Substitutions in a minibinder against a cyanobacterial SlmA-like protein

The target is the Tetracyclin repressor SlmA-like C-terminal domain-containing protein from Cyanophyceae.

Target sequence: MVRLSWTGTPLEIAIPELIRAVIAAHAINPRLHQVLNEEIPRSERLQQMQQAEERIAGLLRAYLERWNSRIHPSNLEMTVFILGRTVESLCHSAVIEHPDFVIDSQFEQEVSNLLLSYLVGKPLLNADLKP

Starting binder sequence: SEEERIREVLRKAKEKYPDKRPVLVESVSVSGKLFTLVLLENPKTGDAVVLVFDSNVEIINEIRSNNPDIMKIAFFALIKRLLLLRRR

Backbone model:
């Protein structure tokens, strides 16, 4: 069986689907918010966190490489970092500060538009010195 | 045992989604509670589900998509979120 690959999916479809999936991951059952507060050994937690981050970055990188001709940012490593951190930060903060946003399709749309604008929109500032 | 728990997790996952197979399984320990995540994919259609099991092997959340690579990102994003659940 050939696995379906999102790298063949255009940006305007893949980005909203990604945002929906990540929002859903953050909108998990409120019972998870009642997890008992006990410190996890820092070194074990850090390793598992780093492994998860590396796997996410690899998947994002593979996608952005496939669509490199459509996206404006030229530094792929930096783009992957910005993309992942922006989505994670917005979803994490929304769960804490505005849980109503997490279930609002408008929030999903706004985050999707933010990322699409970043990826395919013309920059308003010149990252290099003037030509 | 961890082996017995994982077998029960996979048995329940197969019961709920017999058309899918597990492609990723990871456990996360948070504040002494154990969660197990399973990514299931239909190998023919690419339909994907992430299931979250608590320490009693009960499904407490699921996430669906028809894009399995996006679901891998969601799987690892959920692991990161669970690892951040701690006393402030």
């Amino acid at each position: 069986m050939v696995r379906l690959s999102w790298t063949g999916t255009p940006l305007e479809i893949a980005i909203p689907e990604l945002i929906r999936a990540v929002i859903a991951a953050h909108a998990i059952n409120p019972r998870l918010h009642q997890v008992l507060n006990e410190e996890i050994p820092r070194s074990e937690r850090l390793q598992q966190m780093q492994q998860a981050e590396e796997r996410i970055a690899g998947l994002l990188r593979a996608y952005l490489e496939r669509w490199n001709s459509r996206i404006h940012p030229s530094n792929l490593e930096m783009t992957v970092f910005i993309l992942g951190r922006t989505v994670e930060s917005l979803c994490h903060s929304a769960v804490i500060e505005h849980p109503d946003f997490v279930i609002d399709s408008q929030f999903e749309q706004e985050v999707s538009n933010l990322l699409l604008s970043y990826l395919v929109g013309k920059p308003l500032l010149n990252a290099d010195l003037k030509p | 045992s961890e082996e017995e728990r994982i077998r029960e997790v996979l048995r329940k996952a197969k019961e709920k989604y017999p058309d899918k197979r597990p492609v990723l399984v990871e456990s996360v320990s948070v504040s002494g509670k154990l969660f197990t995540l399973v990514l299931l994919e239909n190998p023919k259609t690419g339909d994907a589900v992430v299931l979250v099991f608590d320490s009693n092997v009960e499904i407490i959340n699921e996430i669906r998509s028809n894009n399995p690579d996006i679901m891998k990102i969601a799987f690892f994003a959920l692991i990161k979120r669970l690892l951040l659940l701690r006393r402030r």

All structures and binding effects described here are computed, not measured.

The first trial changes the starting binder, the initial template, in its second helix: Asp69 to Leu, Lys72 to Ser and Leu83 to Gln. The result is predicted to bind far less tightly. Asp69 had hydrogen-bonded to the backbone of target Trp6, Lys72 had grazed target Leu59, and Leu83 had rested against target Arg45, Gln48 and Met49. The variant cannot be placed reliably, so its contacts are unknown.

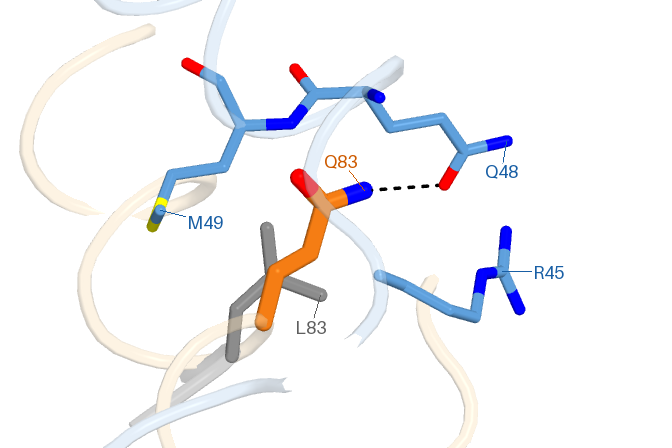
Leu83 to Gln, with the old side chain gray, the new one orange, and target Arg45, Gln48 and Met49 blue. Dashes in these pictures mark polar contacts in a single prediction; the text counts only contacts that most of the models share.

Consider Leu82 to Val, in the same helix. Relative to the template, predicted affinity is lowered. Leucine reaches target Leu32, whereas the shorter valine finds no lasting partner, and binder Ile79 loses target Gln48. Reduced hydrophobic contact is the likely cause.

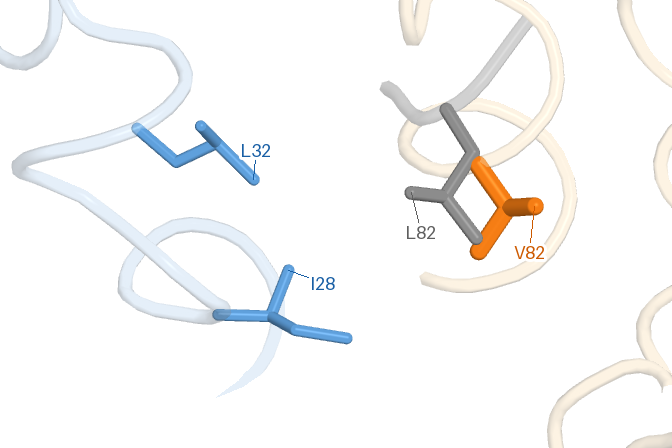
Leu82 to Val beside target Ile28 and Leu32.

For Ser27 to Gly in the first strand, with Pro68 to Val and Ile73 to Ser in the second helix, predicted binding moves sharply downward. No dependable complex emerges. In the template, Ser27 makes a backbone hydrogen bond with target Gln48, Pro68 meets target Leu4, and Ile73 sits among target Trp6, Leu18, Leu59 and Leu60. A small polar serine probably suits that hydrophobic patch poorly, though its effect is not isolated.

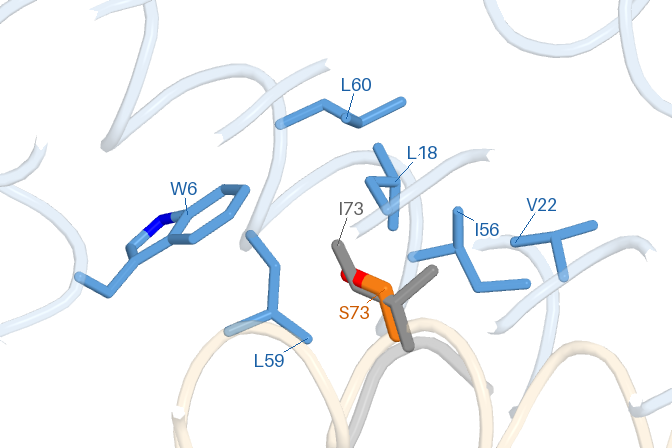
Ile73 to Ser among target Trp6, Leu18, Leu59 and Leu60.

Changing Ser31 to Asn and Pro68 to Trp renders the binder less potent in predicted binding. Loop residue 31 trades target Leu36 for Glu38. Despite its size, tryptophan only brushes target Arg3 and Leu4, where proline had fitted against Leu4. Either change could be responsible.

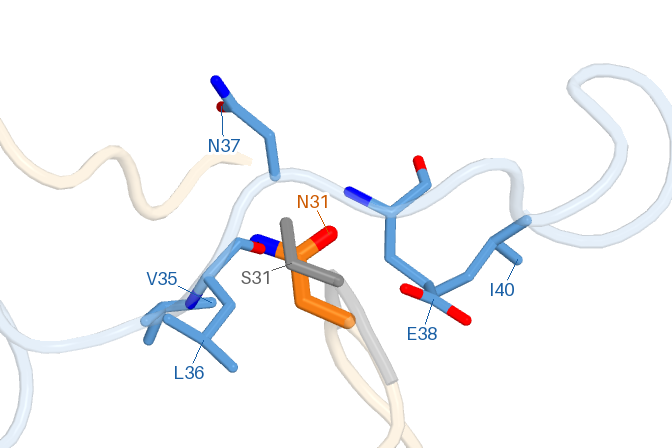
Ser31 to Asn near target Leu36 and Glu38.

Together, Pro43 to Glu, Arg81 to Thr and Leu84 to Gly are expected to leave the binder binding more tightly. Loop residue 43 makes no stable contact in either form. In the second helix, Thr81 keeps target Ile28 but gives up arginine's hydrogen bond to the target His26 backbone, and Gly84 scarcely reaches target Met49, which leucine had covered. Binder Asn67 gains a hydrogen bond to target Glu17, but the local losses do not explain the improvement. This design becomes the template.

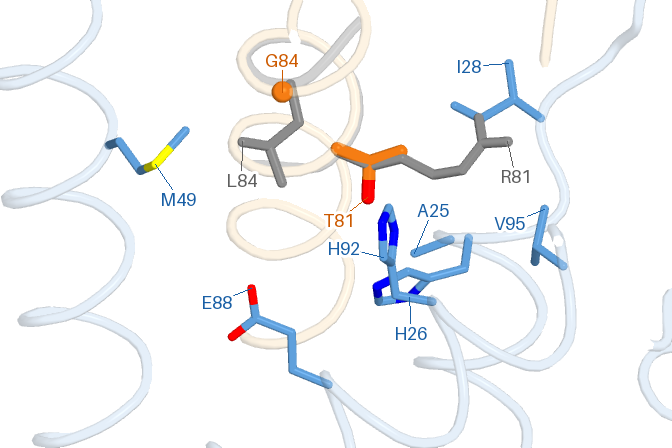
Arg81 to Thr and Leu84 to Gly with target His26, Ile28 and Met49.

Consider Ile63 to Leu, in the fourth strand, with Leu83 to Met. Computed affinity falls far below the template's. Met83 keeps leucine's partners, but Leu63 retains only target Ala24 and loses Ala25. Binder Ala74 and Ile79 also part from target Ala21 and Gln48, respectively, suggesting that side-chain shape matters even when hydrophobicity is conserved.

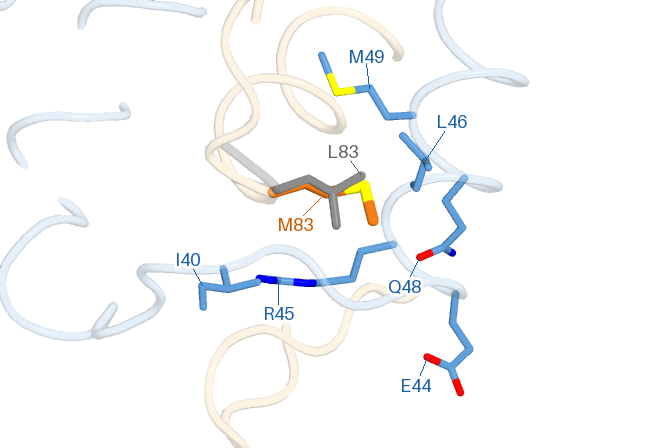
Leu83 to Met beside target Arg45, Gln48 and Met49.

With Glu26 to Thr and Phe35 to Leu, in the first and second strands, the direction of predicted binding is downward. Threonine loses glutamate's hydrogen bond to target Gln48. Leucine only skims target Leu32, whereas the ring had covered both Leu32 and Leu36. Both replacements seem too short, and a new hydrogen bond from binder Thr81 to target His26 does not compensate.

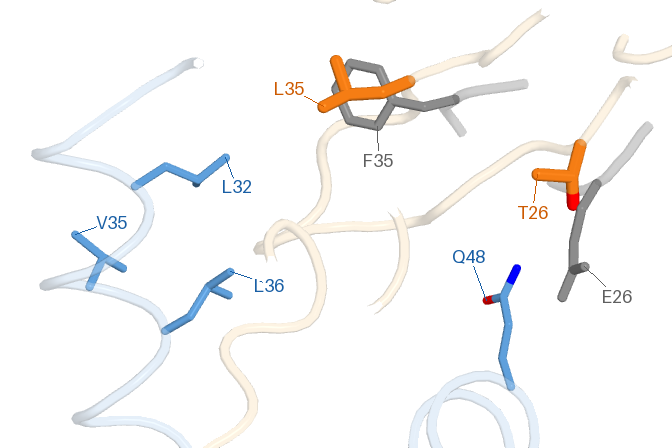
Phe35 to Leu and Glu26 to Thr with target Leu32, Leu36 and Gln48.

Phe76 to Tyr and Lys80 to Arg, both in the second helix, leave modelled binding potency about unchanged. The ring stays on target Ala52, Arg55 and Ile56 and adds Leu59. Arginine keeps the salt bridge to target Glu88 but not that to Glu53, so gains and losses may cancel. Neither substitution is kept.

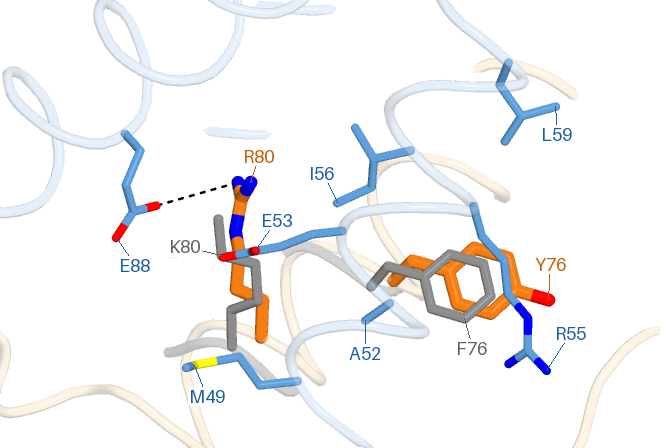
Lys80 to Arg and Phe76 to Tyr with target Glu53, Arg55, Ile56 and Glu88.

Arg88 to Ile is predicted to leave the binder holding the target about as tightly. Neither side chain at this terminal position engages the target steadily, which probably explains the tolerance. The template stays as it is.

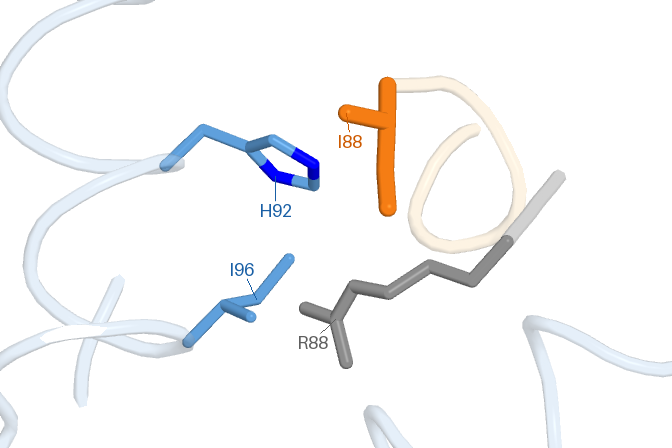
Arg88 to Ile near target His92 and Ile96, with the old binder overlaid on the new pose.

Consider Val30 to Pro in the first strand, with Ile70 to Val and Ile73 to Leu in the second helix. Predicted affinity is greatly lowered. Pro30 still meets target Leu36 and Leu73 adds target Trp6, but Val70 loses target Leu18. Binder Glu26 also loses its hydrogen bond to target Gln48. Proline lacks a backbone NH and may disturb the strand, while valine may underfill its site.

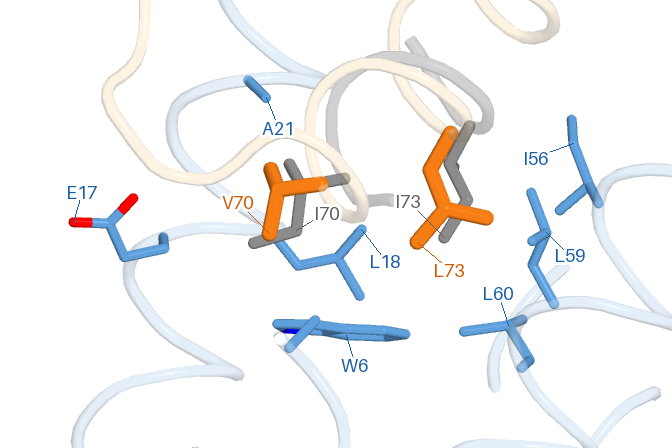
Ile73 to Leu and Ile70 to Val among target Trp6, Glu17, Leu18 and Leu59.

For Asp69 to Phe, computed binding moves upward. Aspartate in this template lies against target Trp6 alone, while phenylalanine also reaches Leu59 and Tyr63. A ring plausibly suits this aromatic and aliphatic surface better than a charge does. The earlier leucine here came with other substitutions, so it is no fair comparison. Phe69 joins the template.

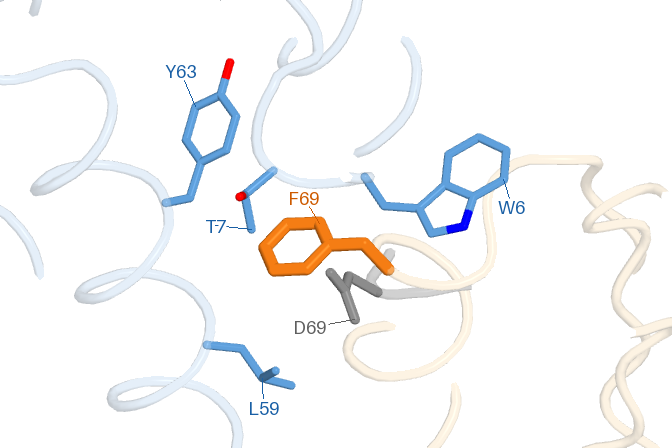
Asp69 to Phe beside target Trp6, Leu59 and Tyr63.

Leu83 to Gln with Arg86 to Leu renders the binder far less potent in predicted binding. Gln83 keeps target Met49 but loses Arg45 and Gln48. In the binder's tail, residue 86 leaves target Glu39, Arg42 and Arg45 for Leu36, while binder Leu82 and Leu85 lose target Leu32. Both trials containing Gln83 fare badly, which suggests a need for a nonpolar residue there, although neither isolates it.

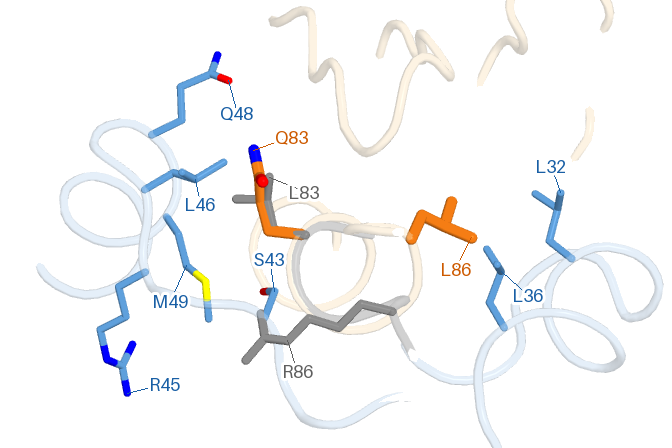
Leu83 to Gln and Arg86 to Leu with target Leu36, Arg45, Gln48 and Met49.

Ile70 to Leu and Ile79 to Ala, in the second helix, are expected to leave binding much weaker. Leu70 adds target Ala14 to Glu17 and Leu18, but Ala79 loses isoleucine's contact with target Ala52. The binder shifts on the target, and its Lys80 loses the salt bridge to target Glu88. Either substitution may unseat the helix.

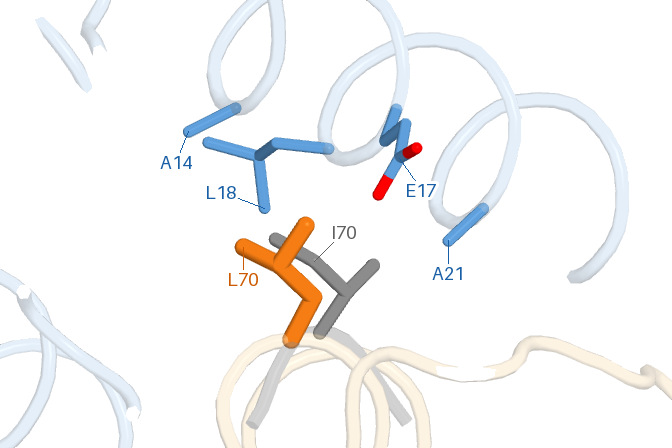
Ile70 to Leu beside target Ala14, Glu17 and Leu18.

Consider Phe76 to Tyr alone. Predicted affinity is neither clearly raised nor lowered, and the template keeps phenylalanine. The ring remains against target Ala52, Arg55 and Ile56, this time losing Leu59. The added hydroxyl appears to offer nothing useful.

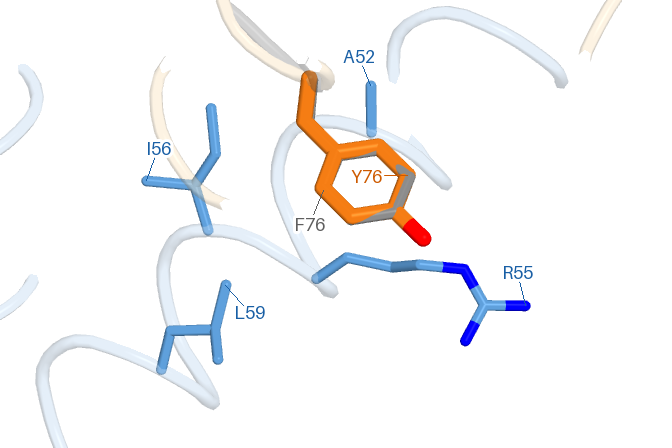
Phe76 to Tyr with target Ala52, Arg55, Ile56 and Leu59.

With Leu78 to Ala in the second helix and Arg86 to Gly in the tail, the direction of predicted binding is upward. Alanine only grazes target Ala25, where leucine had covered Ala25 and Ile28. Glycine gives up target Glu39 but removes a positive charge near target Arg42 and Arg45. Binder Asn61 gains a hydrogen bond to the target Ala24 backbone, and binder Ile63 reaches target Ala21. Closer seating and reduced repulsion may both contribute, although removing that charge with leucine did not rescue the Gln83 variant. Both substitutions enter the template.

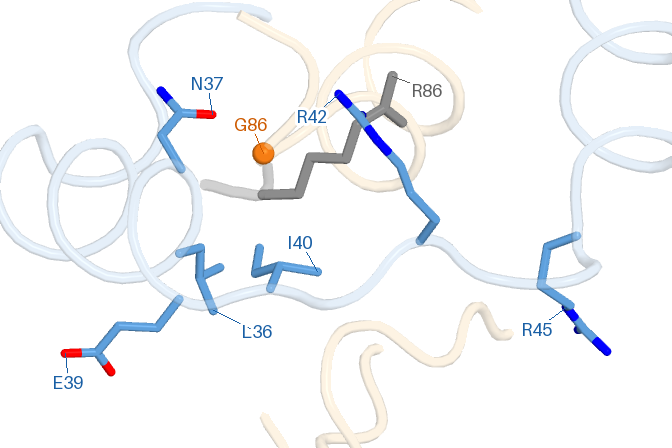
Arg86 to Gly near target Glu39, Arg42 and Arg45.

Ala77 to Thr, in the second helix, renders modelled binding about as potent as before and is not kept. Threonine settles against target Ala25, which alanine only brushed, but binder Thr81 loses the hydrogen bond it makes to target His26 in this template. These effects may offset each other.

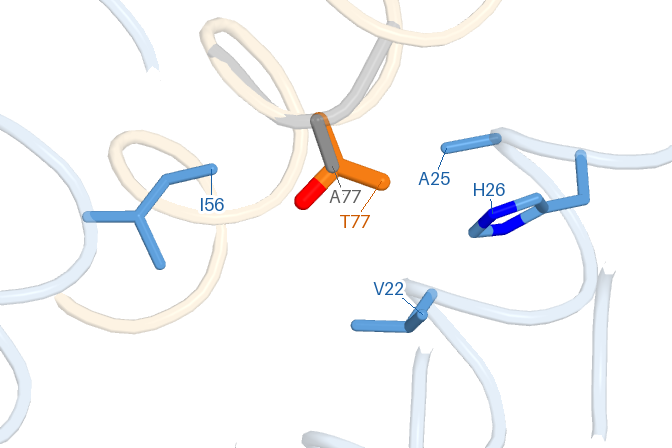
Ala77 to Thr beside target Ala25, His26 and Ile56.

Combining Phe76 to Tyr with Ala77 to Thr is predicted to leave binding about as tight. Tyr76 keeps phenylalanine's partners, and Thr77 again meets target Ala25 as the hydrogen bond to target His26 disappears. The pair shows no sign of cooperating, and the template stands.

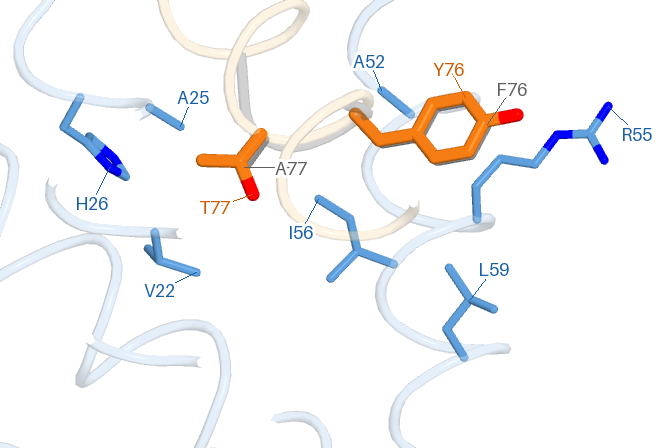
Phe76 to Tyr and Ala77 to Thr with target Ala25, Ala52, Arg55 and Ile56.

Consider Ser31 to Ala, Phe35 to Tyr and Asn67 to Arg. Relative to the template, computed affinity is lowered. Residue 31 trades a faint contact with target Glu39 for Leu36, which Tyr35 loses. Loop residue 67 leaves target Trp6 to form a hydrogen bond with target Thr9 and a salt bridge with Glu17. These polar links, which compete with water, may not repay the lost packing.

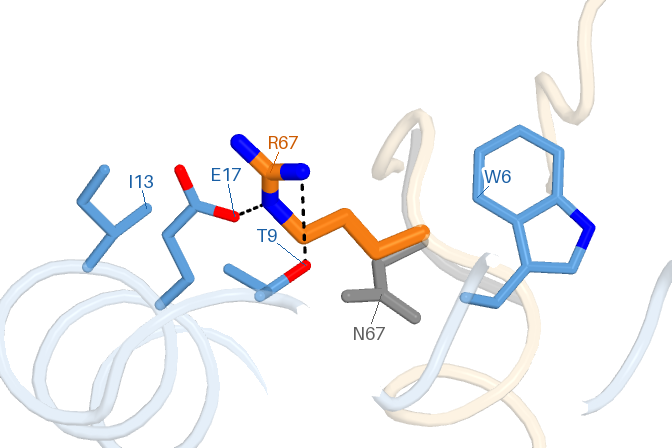
Asn67 to Arg near target Trp6, Thr9 and Glu17.

For Asn67 to Ser alone, predicted binding moves downward. Asparagine lies against target Trp6, whereas serine hardly reaches Trp6 or Glu17. Both variants at this position weaken that contact and lose the hydrogen bond from binder Thr81 to target His26, so asparagine may help position the helix.

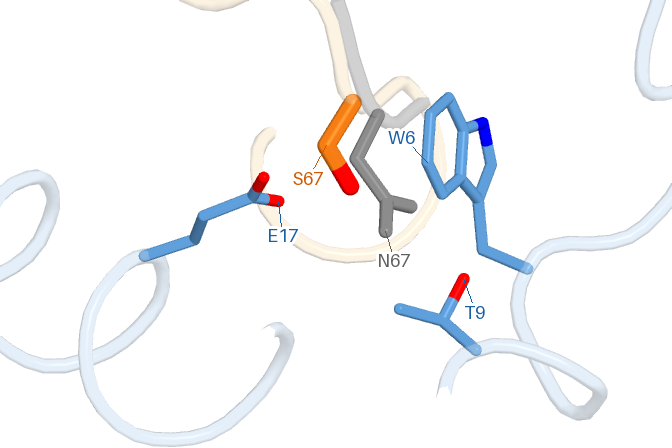
Asn67 to Ser near target Trp6, Thr9 and Glu17.

The best design overall carries Pro43 to Glu, Asp69 to Phe, Leu78 to Ala, Arg81 to Thr, Leu84 to Gly and Arg86 to Gly. It is predicted to bind far better than the starting binder, and its interface is modelled with confidence.

Final binder sequence: SEEERIREVLRKAKEKYPDKRPVLVESVSVSGKLFTLVLLENEKTGDAVVLVFDSNVEIINEIRSNNPFIMKIAFFAAIKTLLGLGRR

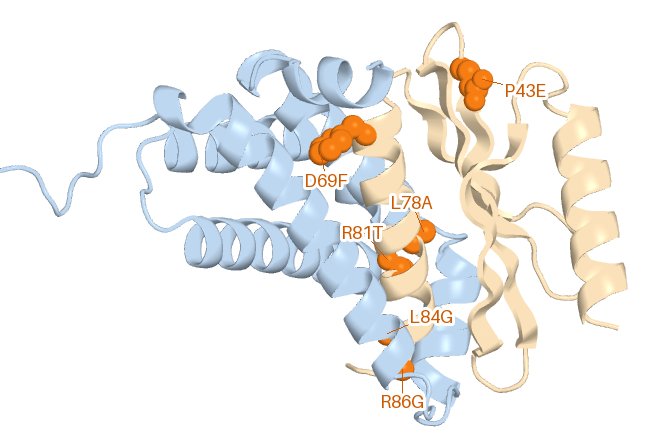
The final complex, with the target pale blue, the binder pale orange and side chains that differ from the start as orange spheres.

The predictions favor a binder whose second helix presents a largely hydrophobic face. Phe69, the only gain traced to a single substitution, meets target Leu59 and Tyr63. Ile70 and Ile73 cover the patch around target Leu18, either Phe or Tyr at 76 lies over target Ala52, Arg55 and Ile56, and Leu82 and Leu83 reach target Ile28 and Met49, respectively. Binder Phe35, Ile63 and Asn67 extend this surface. Polar links join binder Lys80 to target Glu53 and Glu88, binder Glu26 to target Gln48, and binder Thr81 to target His26. Smaller residues are favored at binder positions 78, 81, 84 and 86, though only as tested in combinations.

The predictions disfavor shortening binder Leu82 or Asn67. Less certainly, because the substitutions came in groups, they also disfavor polar residues at 73 or 83, proline in the first strand, positive charge near target Arg42 and Arg45, and reshaping binder Phe35, Ile63, Ile70 or Ile79, even with chemically similar side chains.